Q: The target is a gamma-glutamylcyclotransferase family protein from Photobacterium.

Target sequence: MELVFVYGTLRRGESNHALLQHAKCLGEAVVSSGYVLHDLGPYPGVIVDKHSQAPLHGEVYQVDSETFAALDRLEEYPTGYDRELVVTPYGAAWLYVYLHSVTHAPVISNGDWCRR

Starting antibody Fv, numbered sequentially along each chain: VH: EVQLQESGPSLVKPSQTLSLTCSVTGDSVTAGYWSWIRKFPGNKLEYMGYIYYNGRADYHPSLKSRISITRDTSKNQYYLQLNSVTTEDTATYYCARGRGSYWGQGTSVTVSS VL: DIVLTQSPATLSVTPGDSVSLSCRASQSIDLFLHWYQQKSHESPRLLIKYTRELFSGIPSRFSGSGSGTDFTLSINSVETEDFGMYFCQQVYEDPYTFGGGTKLEIK

Modelled complex:
Amino acid sequence: MELVFVYGTLRRGESNHALLQHAKCLGEAVVSSGYVLHDLGPYPGVIVDKHSQAPLHGEVYQVDSETFAALDRLEEYPTGYDRELVVTPYGAAWLYVYLHSVTHAPVISNGDWCRR
Amino acid sequence: EVQLQESGPSLVKPSQTLSLTCSVTGDSVTAGYWSWIRKFPGNKLEYMGYIYYNGRADYHPSLKSRISITRDTSKNQYYLQLNSVTTEDTATYYCARGRGSYWGQGTSVTVSS
Amino acid sequence: DIVLTQSPATLSVTPGDSVSLSCRASQSIDLFLHWYQQKSHESPRLLIKYTRELFSGIPSRFSGSGSGTDFTLSINSVETEDFGMYFCQQVYEDPYTFGGGTKLEIK
């Protein structure tokens, strides 16, 4: 079992949430620094920026190996997104970071895909 | 697939500036962040610094007064400049994606008079 | 700076042996440790990220364990291509630092 922090289309009410239908939601969390959320259009991506103080809002799920593999396929790991570990109140959780350029993608300054 | 290749001089005299180029293919230097890492004789590795997607750079505190990392997005390259080198800067220099997920082949630099 | 101490400095083994390499941190780094391999005349390559996650393309004979201050890289049934240097790296806080390395060599 692994923990995953989801910030985009996997969140409750979002288009890909069904991939987590059998996963236990541990709750909402905010990653307080180190990432910048960008609007890629149909989905978001986060970029590492260790100087960012912008919040990143998300939800933490406990996933089995089958679910984790399905998430990796959705995110095209390791070529579309990479995985990084972040500290949450529920423990260390995997975060998908976008691997391609965001030069033309607007910042979601409040860090919340669901309230963009 | 992301590929990185270092280029630059193999010999630099003390007090001069070491300038290296990293050429990136397979992704944009504006995607994520990119680092310079060096390996000293005796197998000691040191992160020198990083350049982020927006062009901002961070440096190891011991190098901050004499290091510069920059980029040219039109050439998809990023650069290391290390001023006032001494023999203690003799090392193999690597460019790398992020914290080290992909590495260049390395370029050996000797600082000698 | 967080100091990583790797032991042993050199480990001599025969192909087919199973081995464990140690990395100890000067303070807790949670799970924020990576492992790299560097063979002779090659660049380092990432083996394991965040203590236990195998990087893409790395054989399953490699595994990682630990947390906090004590970490282990294990190689189940060493193959001839596994000889070389192994480095741990902490990614917990700046500046990121490396251990001094363990040389895995043929007995």

A: All the structures are computer models, and the binding outcomes are predicted from them rather than measured.

Q: Heavy-chain Tyr52 rests against the target's Asp49 and Lys50, and light-chain Tyr96 touches and hydrogen-bonds to that lysine. What happens with heavy-chain Y52F and light-chain Y96R?

A: The variant is predicted to bind far more weakly than the start, and no reliable complex emerges. An arginine near the target's Lys50 may be repelled, though the hydroxyl lost from heavy-chain position 52 could also matter.

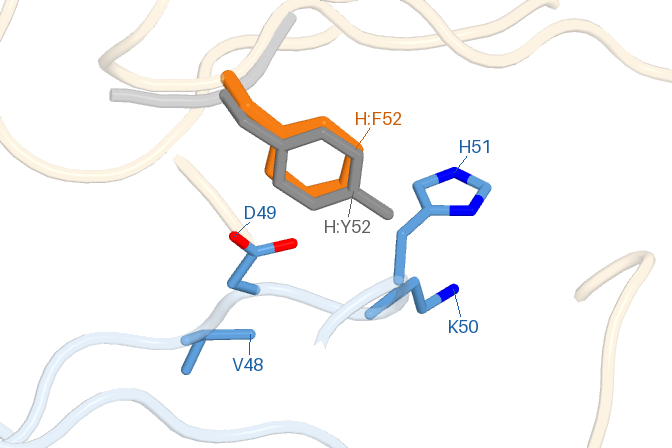
Heavy-chain Y52F is shown with the old side chain gray, the new one orange, and target Val48, Asp49, Lys50 and His51 blue. These views use one predicted model apiece and draw its polar contacts as dashes; only those that persist from model to model count as bonds in the text.

Q: Light-chain Tyr50 lies against the target's Glu84, Leu85 and Trp94. How does Y50N fare?

A: It is predicted to bind much more weakly, with its placement uncertain. Asparagine is probably too small and polar to cover these strand residues as the ring does.

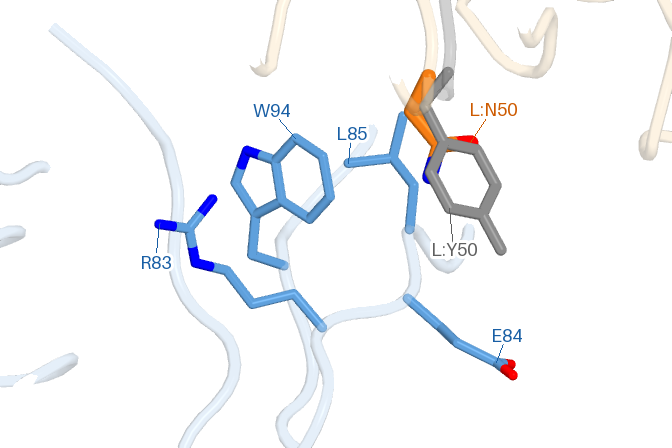
Light-chain Y50N is shown with target Arg83, Glu84, Leu85 and Trp94.

Q: Heavy-chain Arg56 touches and hydrogen-bonds to the target's His51, while heavy-chain Arg97 bonds to the target backbone at Leu99. What about R56G with R97S?

A: Far weaker binding is predicted, and the Fv finds no dependable position. Glycine and serine presumably cannot reach those target loops, but the cost cannot be divided between them.

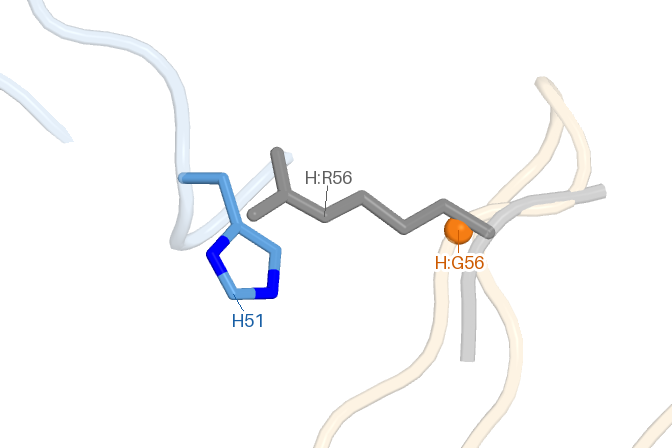
Heavy-chain R56G is shown beside target His51.

Q: Heavy-chain Tyr33 contacts the target's Val48. What does Y33F do?

A: This variant is predicted to bind more tightly and becomes the best design so far. Phenylalanine keeps the contact, and heavy-chain Tyr53 gains a hydrogen bond to the target's Asp49. A ring without a hydroxyl may suit the nonpolar valine better and let nearby side chains settle.

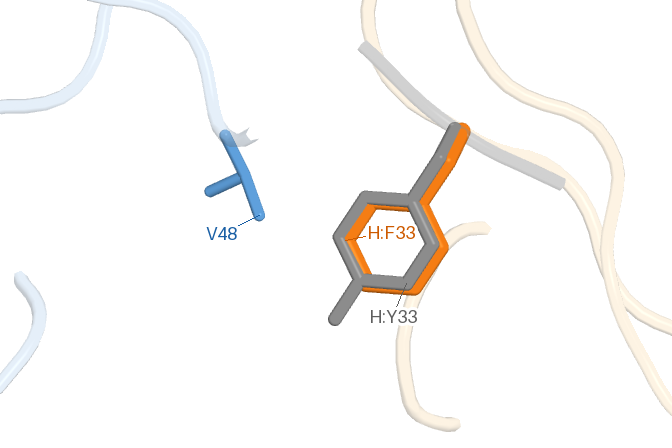
Heavy-chain Y33F is shown beside target Val48.

Q: With Y33F carried forward, consider heavy-chain T30Q and Y53W. Thr30 hydrogen-bonds to the target's Ser101, and Tyr53 sits against its Ile47, Val102 and Asp49, bonding to the last.

A: The pair is predicted to bind more weakly than the best design so far. Glutamine touches the target's Thr103, and tryptophan meets its His38, Ile47 and Val102. Both hydrogen bonds disappear, and the new packing apparently does not compensate.

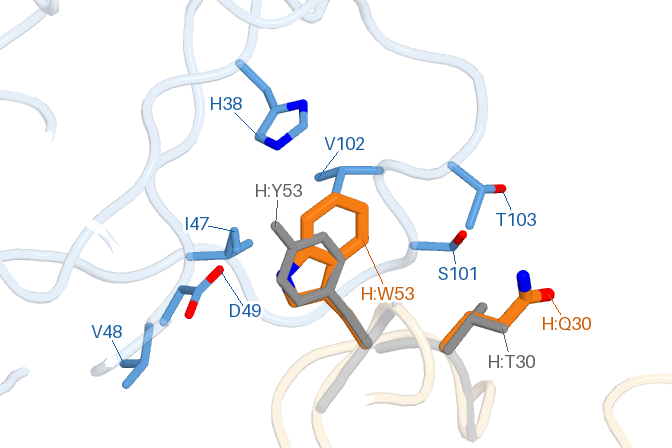
Heavy-chain T30Q and Y53W are shown with target residues including His38, Ile47, Asp49, Ser101, Val102 and Thr103.

Q: Light-chain Asp30 only grazes the target's Val87, and light-chain Ser56 touches its Pro78. What comes of D30V with S56M?

A: Predicted binding is about the same, so neither is kept. Valine makes no lasting contact, and methionine meets the same proline. These positions probably lie at the rim, where added nonpolar surface buries little.

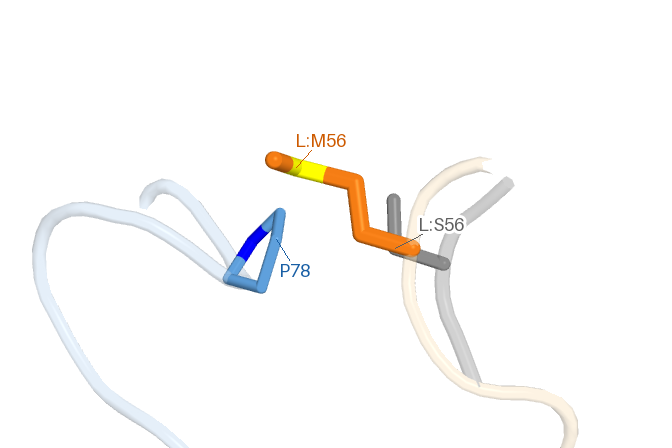
Light-chain S56M is shown beside target Pro78.

Q: Heavy-chain Asp58 touches the target's His51 and hydrogen-bonds to it. What is the effect of D58G?

A: The variant is predicted to bind much more weakly. Glycine loses touch with the target. Contacts appear elsewhere, including heavy-chain Tyr52 with the target's Val48 and light-chain Lys49 with its Tyr77, but they seem a poor substitute for a carboxylate holding the histidine.

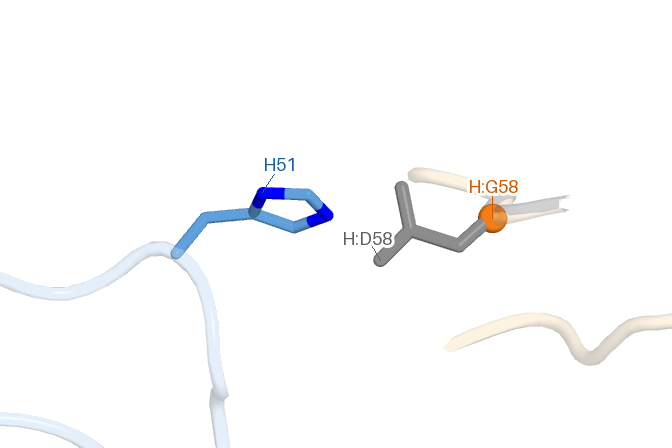
Heavy-chain D58G is shown beside target His51.

Q: How about heavy-chain Y53K with light-chain D94E? The tyrosine contacts the target's Ile47, Asp49 and Val102, and the aspartate forms a salt bridge with its Lys50.

A: Binding is predicted to be far weaker, with no trustworthy arrangement to inspect. Lysine lacks the ring's broad face, and glutamate keeps the charge but may be too long for the bridge. Either could be responsible.

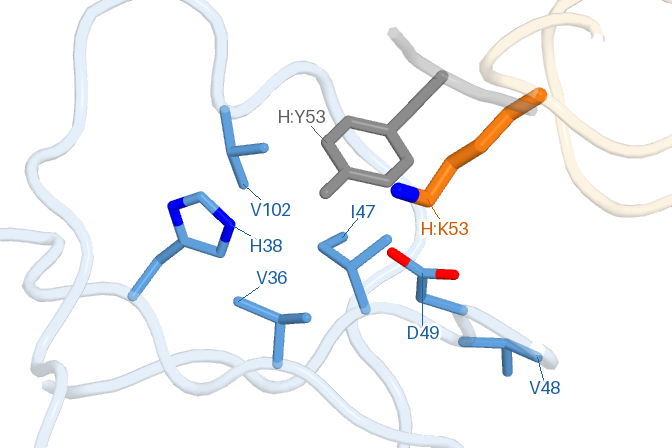
Heavy-chain Y53K is shown with target Val36, His38, Ile47, Val48, Asp49 and Val102.

Q: Heavy-chain Tyr50 brushes the target's Lys50, and light-chain Leu31 rests on its Leu85. What follows from heavy-chain Y50I and light-chain L31Y?

A: This combination is predicted to bind far more weakly. The new tyrosine still meets the leucine, but isoleucine has no stable target contact. Although light-chain Asp94 gains packing on the target's Lys50, heavy-chain Tyr52 loses the target's His51 and heavy-chain Tyr53 loses its hydrogen bond. Heavy-chain Tyr50 may therefore brace its loop, though its role is not isolated.

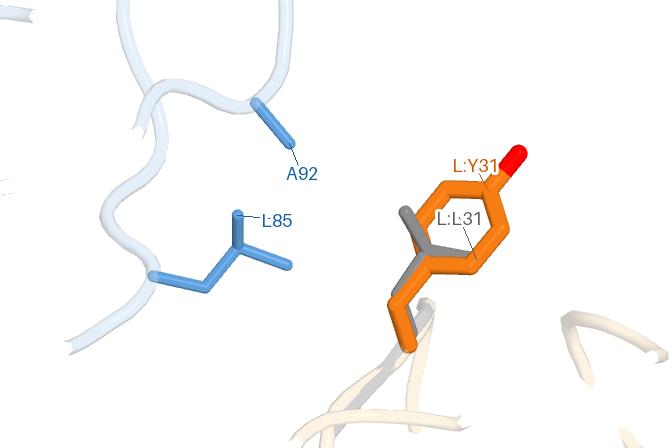
Light-chain L31Y is shown with target Leu85 and Ala92.

Q: What does light-chain Y50H do, where tyrosine covers the target's Glu84, Leu85 and Trp94?

A: Much weaker binding is predicted. Yet histidine touches the same residues and adds a hydrogen bond to the target's Leu85 backbone, so the contacts do not explain the result. Perhaps the smaller, more polar ring is less favorable to bury.

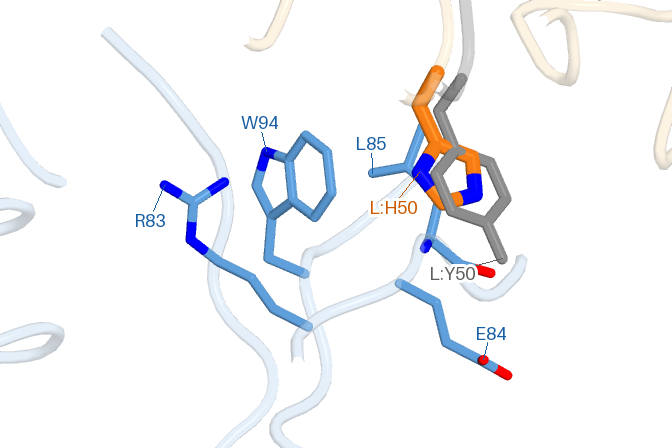
Light-chain Y50H is shown with target Arg83, Glu84, Leu85 and Trp94.

Q: Heavy-chain Ala31 touches the target's His100, and light-chain Phe32 lies on its Leu85 and Val87. What about heavy-chain A31H plus light-chain F32V?

A: That variant is predicted to bind far more weakly, and its contacts cannot be assigned reliably. Histidine may crowd the target loop, valine may leave the nonpolar patch uncovered, or both.

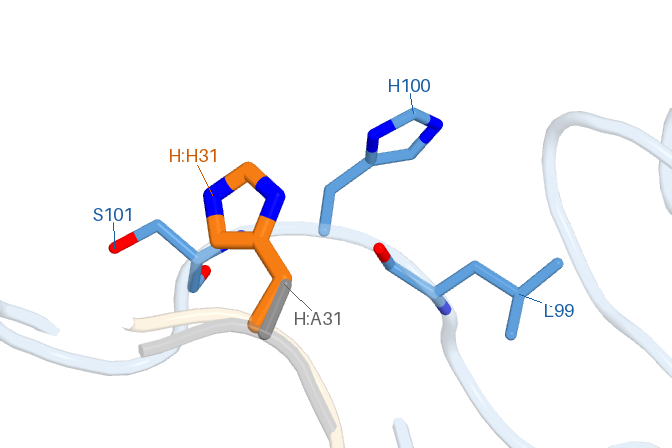
Heavy-chain A31H is shown with target Leu99, His100 and Ser101.

Q: And heavy-chain Y53R alone, replacing the ring that meets the target's Ile47, Asp49 and Val102?

A: It is predicted to bind much more weakly, without a convincing binding position. Arginine could in principle pair with the aspartate, but this partly nonpolar site seems to prefer a neutral ring with a hydroxyl. That also fits the variants containing lysine and tryptophan here.

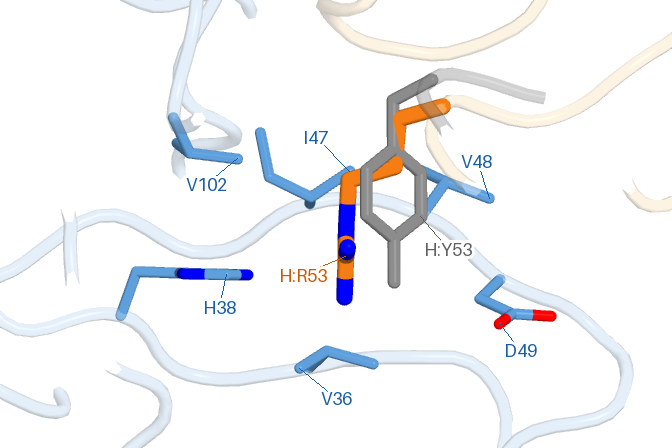
Heavy-chain Y53R is shown with target Val36, His38, Ile47, Val48, Asp49 and Val102.

Q: Take heavy-chain A31G with heavy-chain R56Q. The alanine contacts the target's His100, and the arginine touches and hydrogen-bonds to its His51. What results?

A: The variant is predicted to bind more tightly, so both replacements enter the best design so far. Glycine skims the target's Leu99, His100 and Ser101, while glutamine stays against its His51 without the hydrogen bond. Light-chain Glu53 also comes near the target's like-charged Glu2. These contacts do not account for the gain, though glycine might let its loop fit more comfortably.

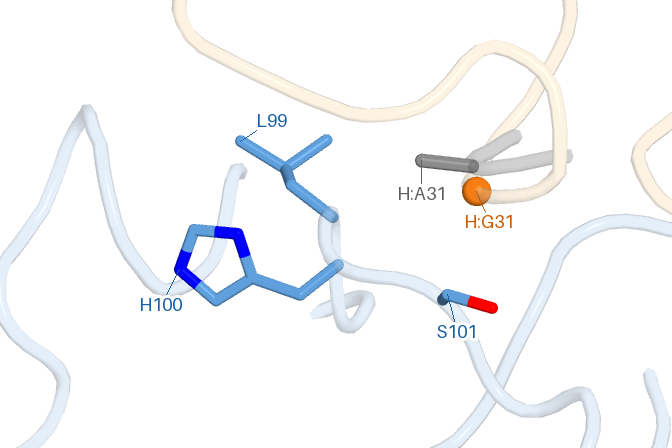
Heavy-chain A31G is shown with target Leu99, His100 and Ser101.

Q: Now heavy-chain Gln56 touches the target's His51, and light-chain Phe32 its Leu85. What do heavy-chain Q56R and light-chain F32Y give?

A: Tighter binding is predicted, and both are carried forward. The restored arginine regains its hydrogen bond to the histidine. Tyrosine keeps the leucine contact and adds a hydrogen bond to its backbone. Either bond could contribute, since each comes without sacrificing packing.

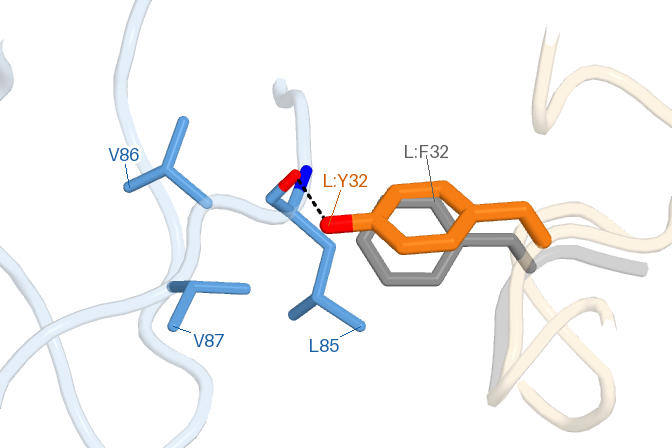
Light-chain F32Y is shown with target Leu85, Val86 and Val87.

Q: Light-chain Thr51 has no consistent target contact, and light-chain Phe55 leans on the target's Pro78. How do T51V and F55Y fare?

A: The variant is predicted to bind about as tightly as the best design so far, which stays unchanged. Valine remains unengaged and tyrosine keeps the proline contact, so the target probably meets much the same surface.

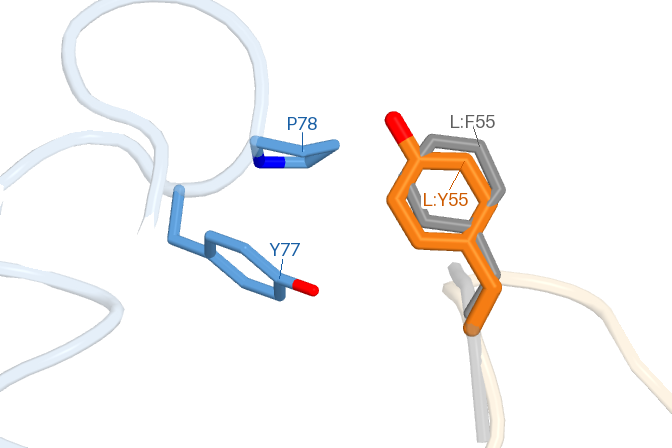
Light-chain F55Y is shown with target Tyr77 and Pro78.

Q: What about light-chain F55Y alone, at that contact with the target's Pro78?

A: Predicted binding is essentially unchanged, and the replacement is not kept. Tyrosine touches the target's Tyr77 as well as Pro78, but its hydroxyl appears to add nothing useful.

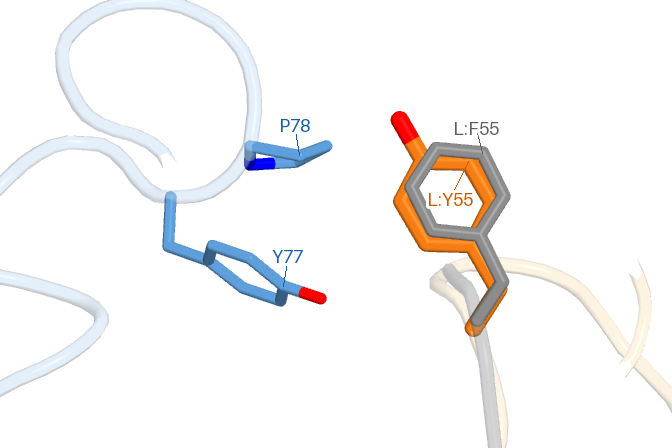
Light-chain F55Y is shown near target Tyr77 and Pro78.

Q: Consider light-chain Y50L with light-chain E53I. The tyrosine covers the target's Glu84, Leu85 and Trp94. The glutamate lies near its Glu2, touches its Trp94 and Arg83, and forms a salt bridge with that arginine.

A: This pair is predicted to bind far more weakly, and no credible complex forms. Any relief of charge repulsion is probably outweighed by losing the ring, the salt bridge or both.

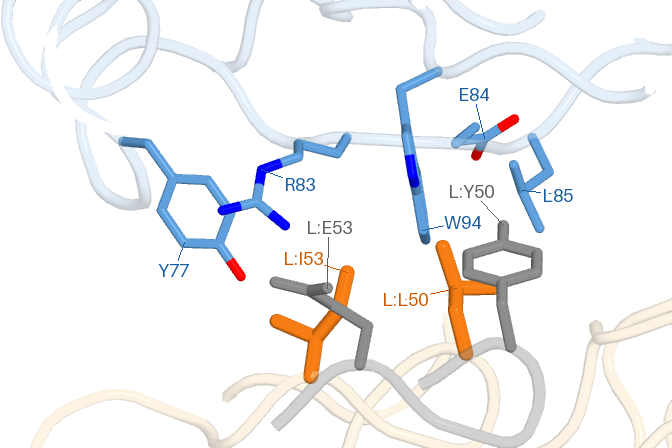
Light-chain Y50L and E53I are shown with target Tyr77, Arg83, Glu84, Leu85 and Trp94.

Q: Which design is best overall?

A: The one carrying heavy-chain A31G and Y33F and light-chain F32Y, with heavy-chain Arg56 restored. It is predicted to bind far more tightly than the start, and its interface is modeled with confidence.

Final design: VH: EVQLQESGPSLVKPSQTLSLTCSVTGDSVTGGFWSWIRKFPGNKLEYMGYIYYNGRADYHPSLKSRISITRDTSKNQYYLQLNSVTTEDTATYYCARGRGSYWGQGTSVTVSS VL: DIVLTQSPATLSVTPGDSVSLSCRASQSIDLYLHWYQQKSHESPRLLIKYTRELFSGIPSRFSGSGSGTDFTLSINSVETEDFGMYFCQQVYEDPYTFGGGTKLEIK

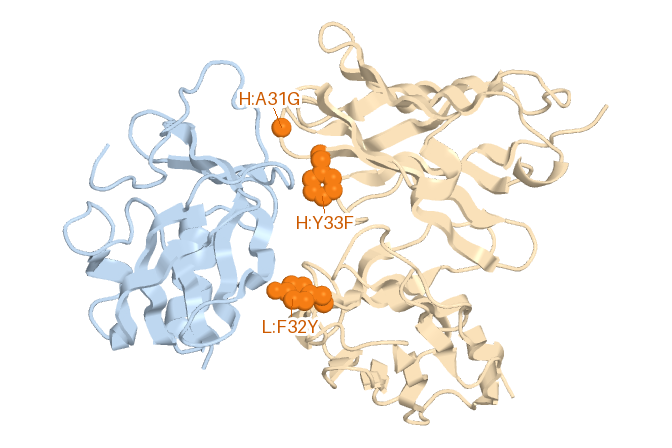
The whole final complex is shown with the target pale blue, the binder pale orange, and side chains that differ from the start as orange spheres.

Q: What does this target want from a binder?

A: Along the target's stretch from Ile47 to His51, the predictions favor heavy-chain Phe33 for nonpolar packing, heavy-chain Tyr53 for both packing and hydrogen bonding, and heavy-chain Asp58 to hold the histidine. Heavy-chain Arg56 shares that histidine, although glutamine appears tolerable. Light-chain Asp94 and surrounding tyrosines supply polar partners for the target's Lys50.

Over the target's Leu85, they favor light-chain Tyr50 and an aromatic ring at light-chain position 32, where tyrosine can bond to the backbone. Complementary charges surround this patch: heavy-chain Arg99 and light-chain Lys49, Arg52 and Glu53 pair with the target's Glu84, Asp82, Glu2 and Arg83, respectively. By the target's Leu99 to Ser101 loop, the favored design keeps heavy-chain position 31 small and retains hydrogen bonds from heavy-chain Asp27, Thr30 and Arg97, though no variant isolates these roles.

The predictions argue against shrinking light-chain Tyr50, putting a positive charge at heavy-chain position 53, or removing the side chain of heavy-chain Asp58. The replacements tried near the target's Pro78 make little predicted difference.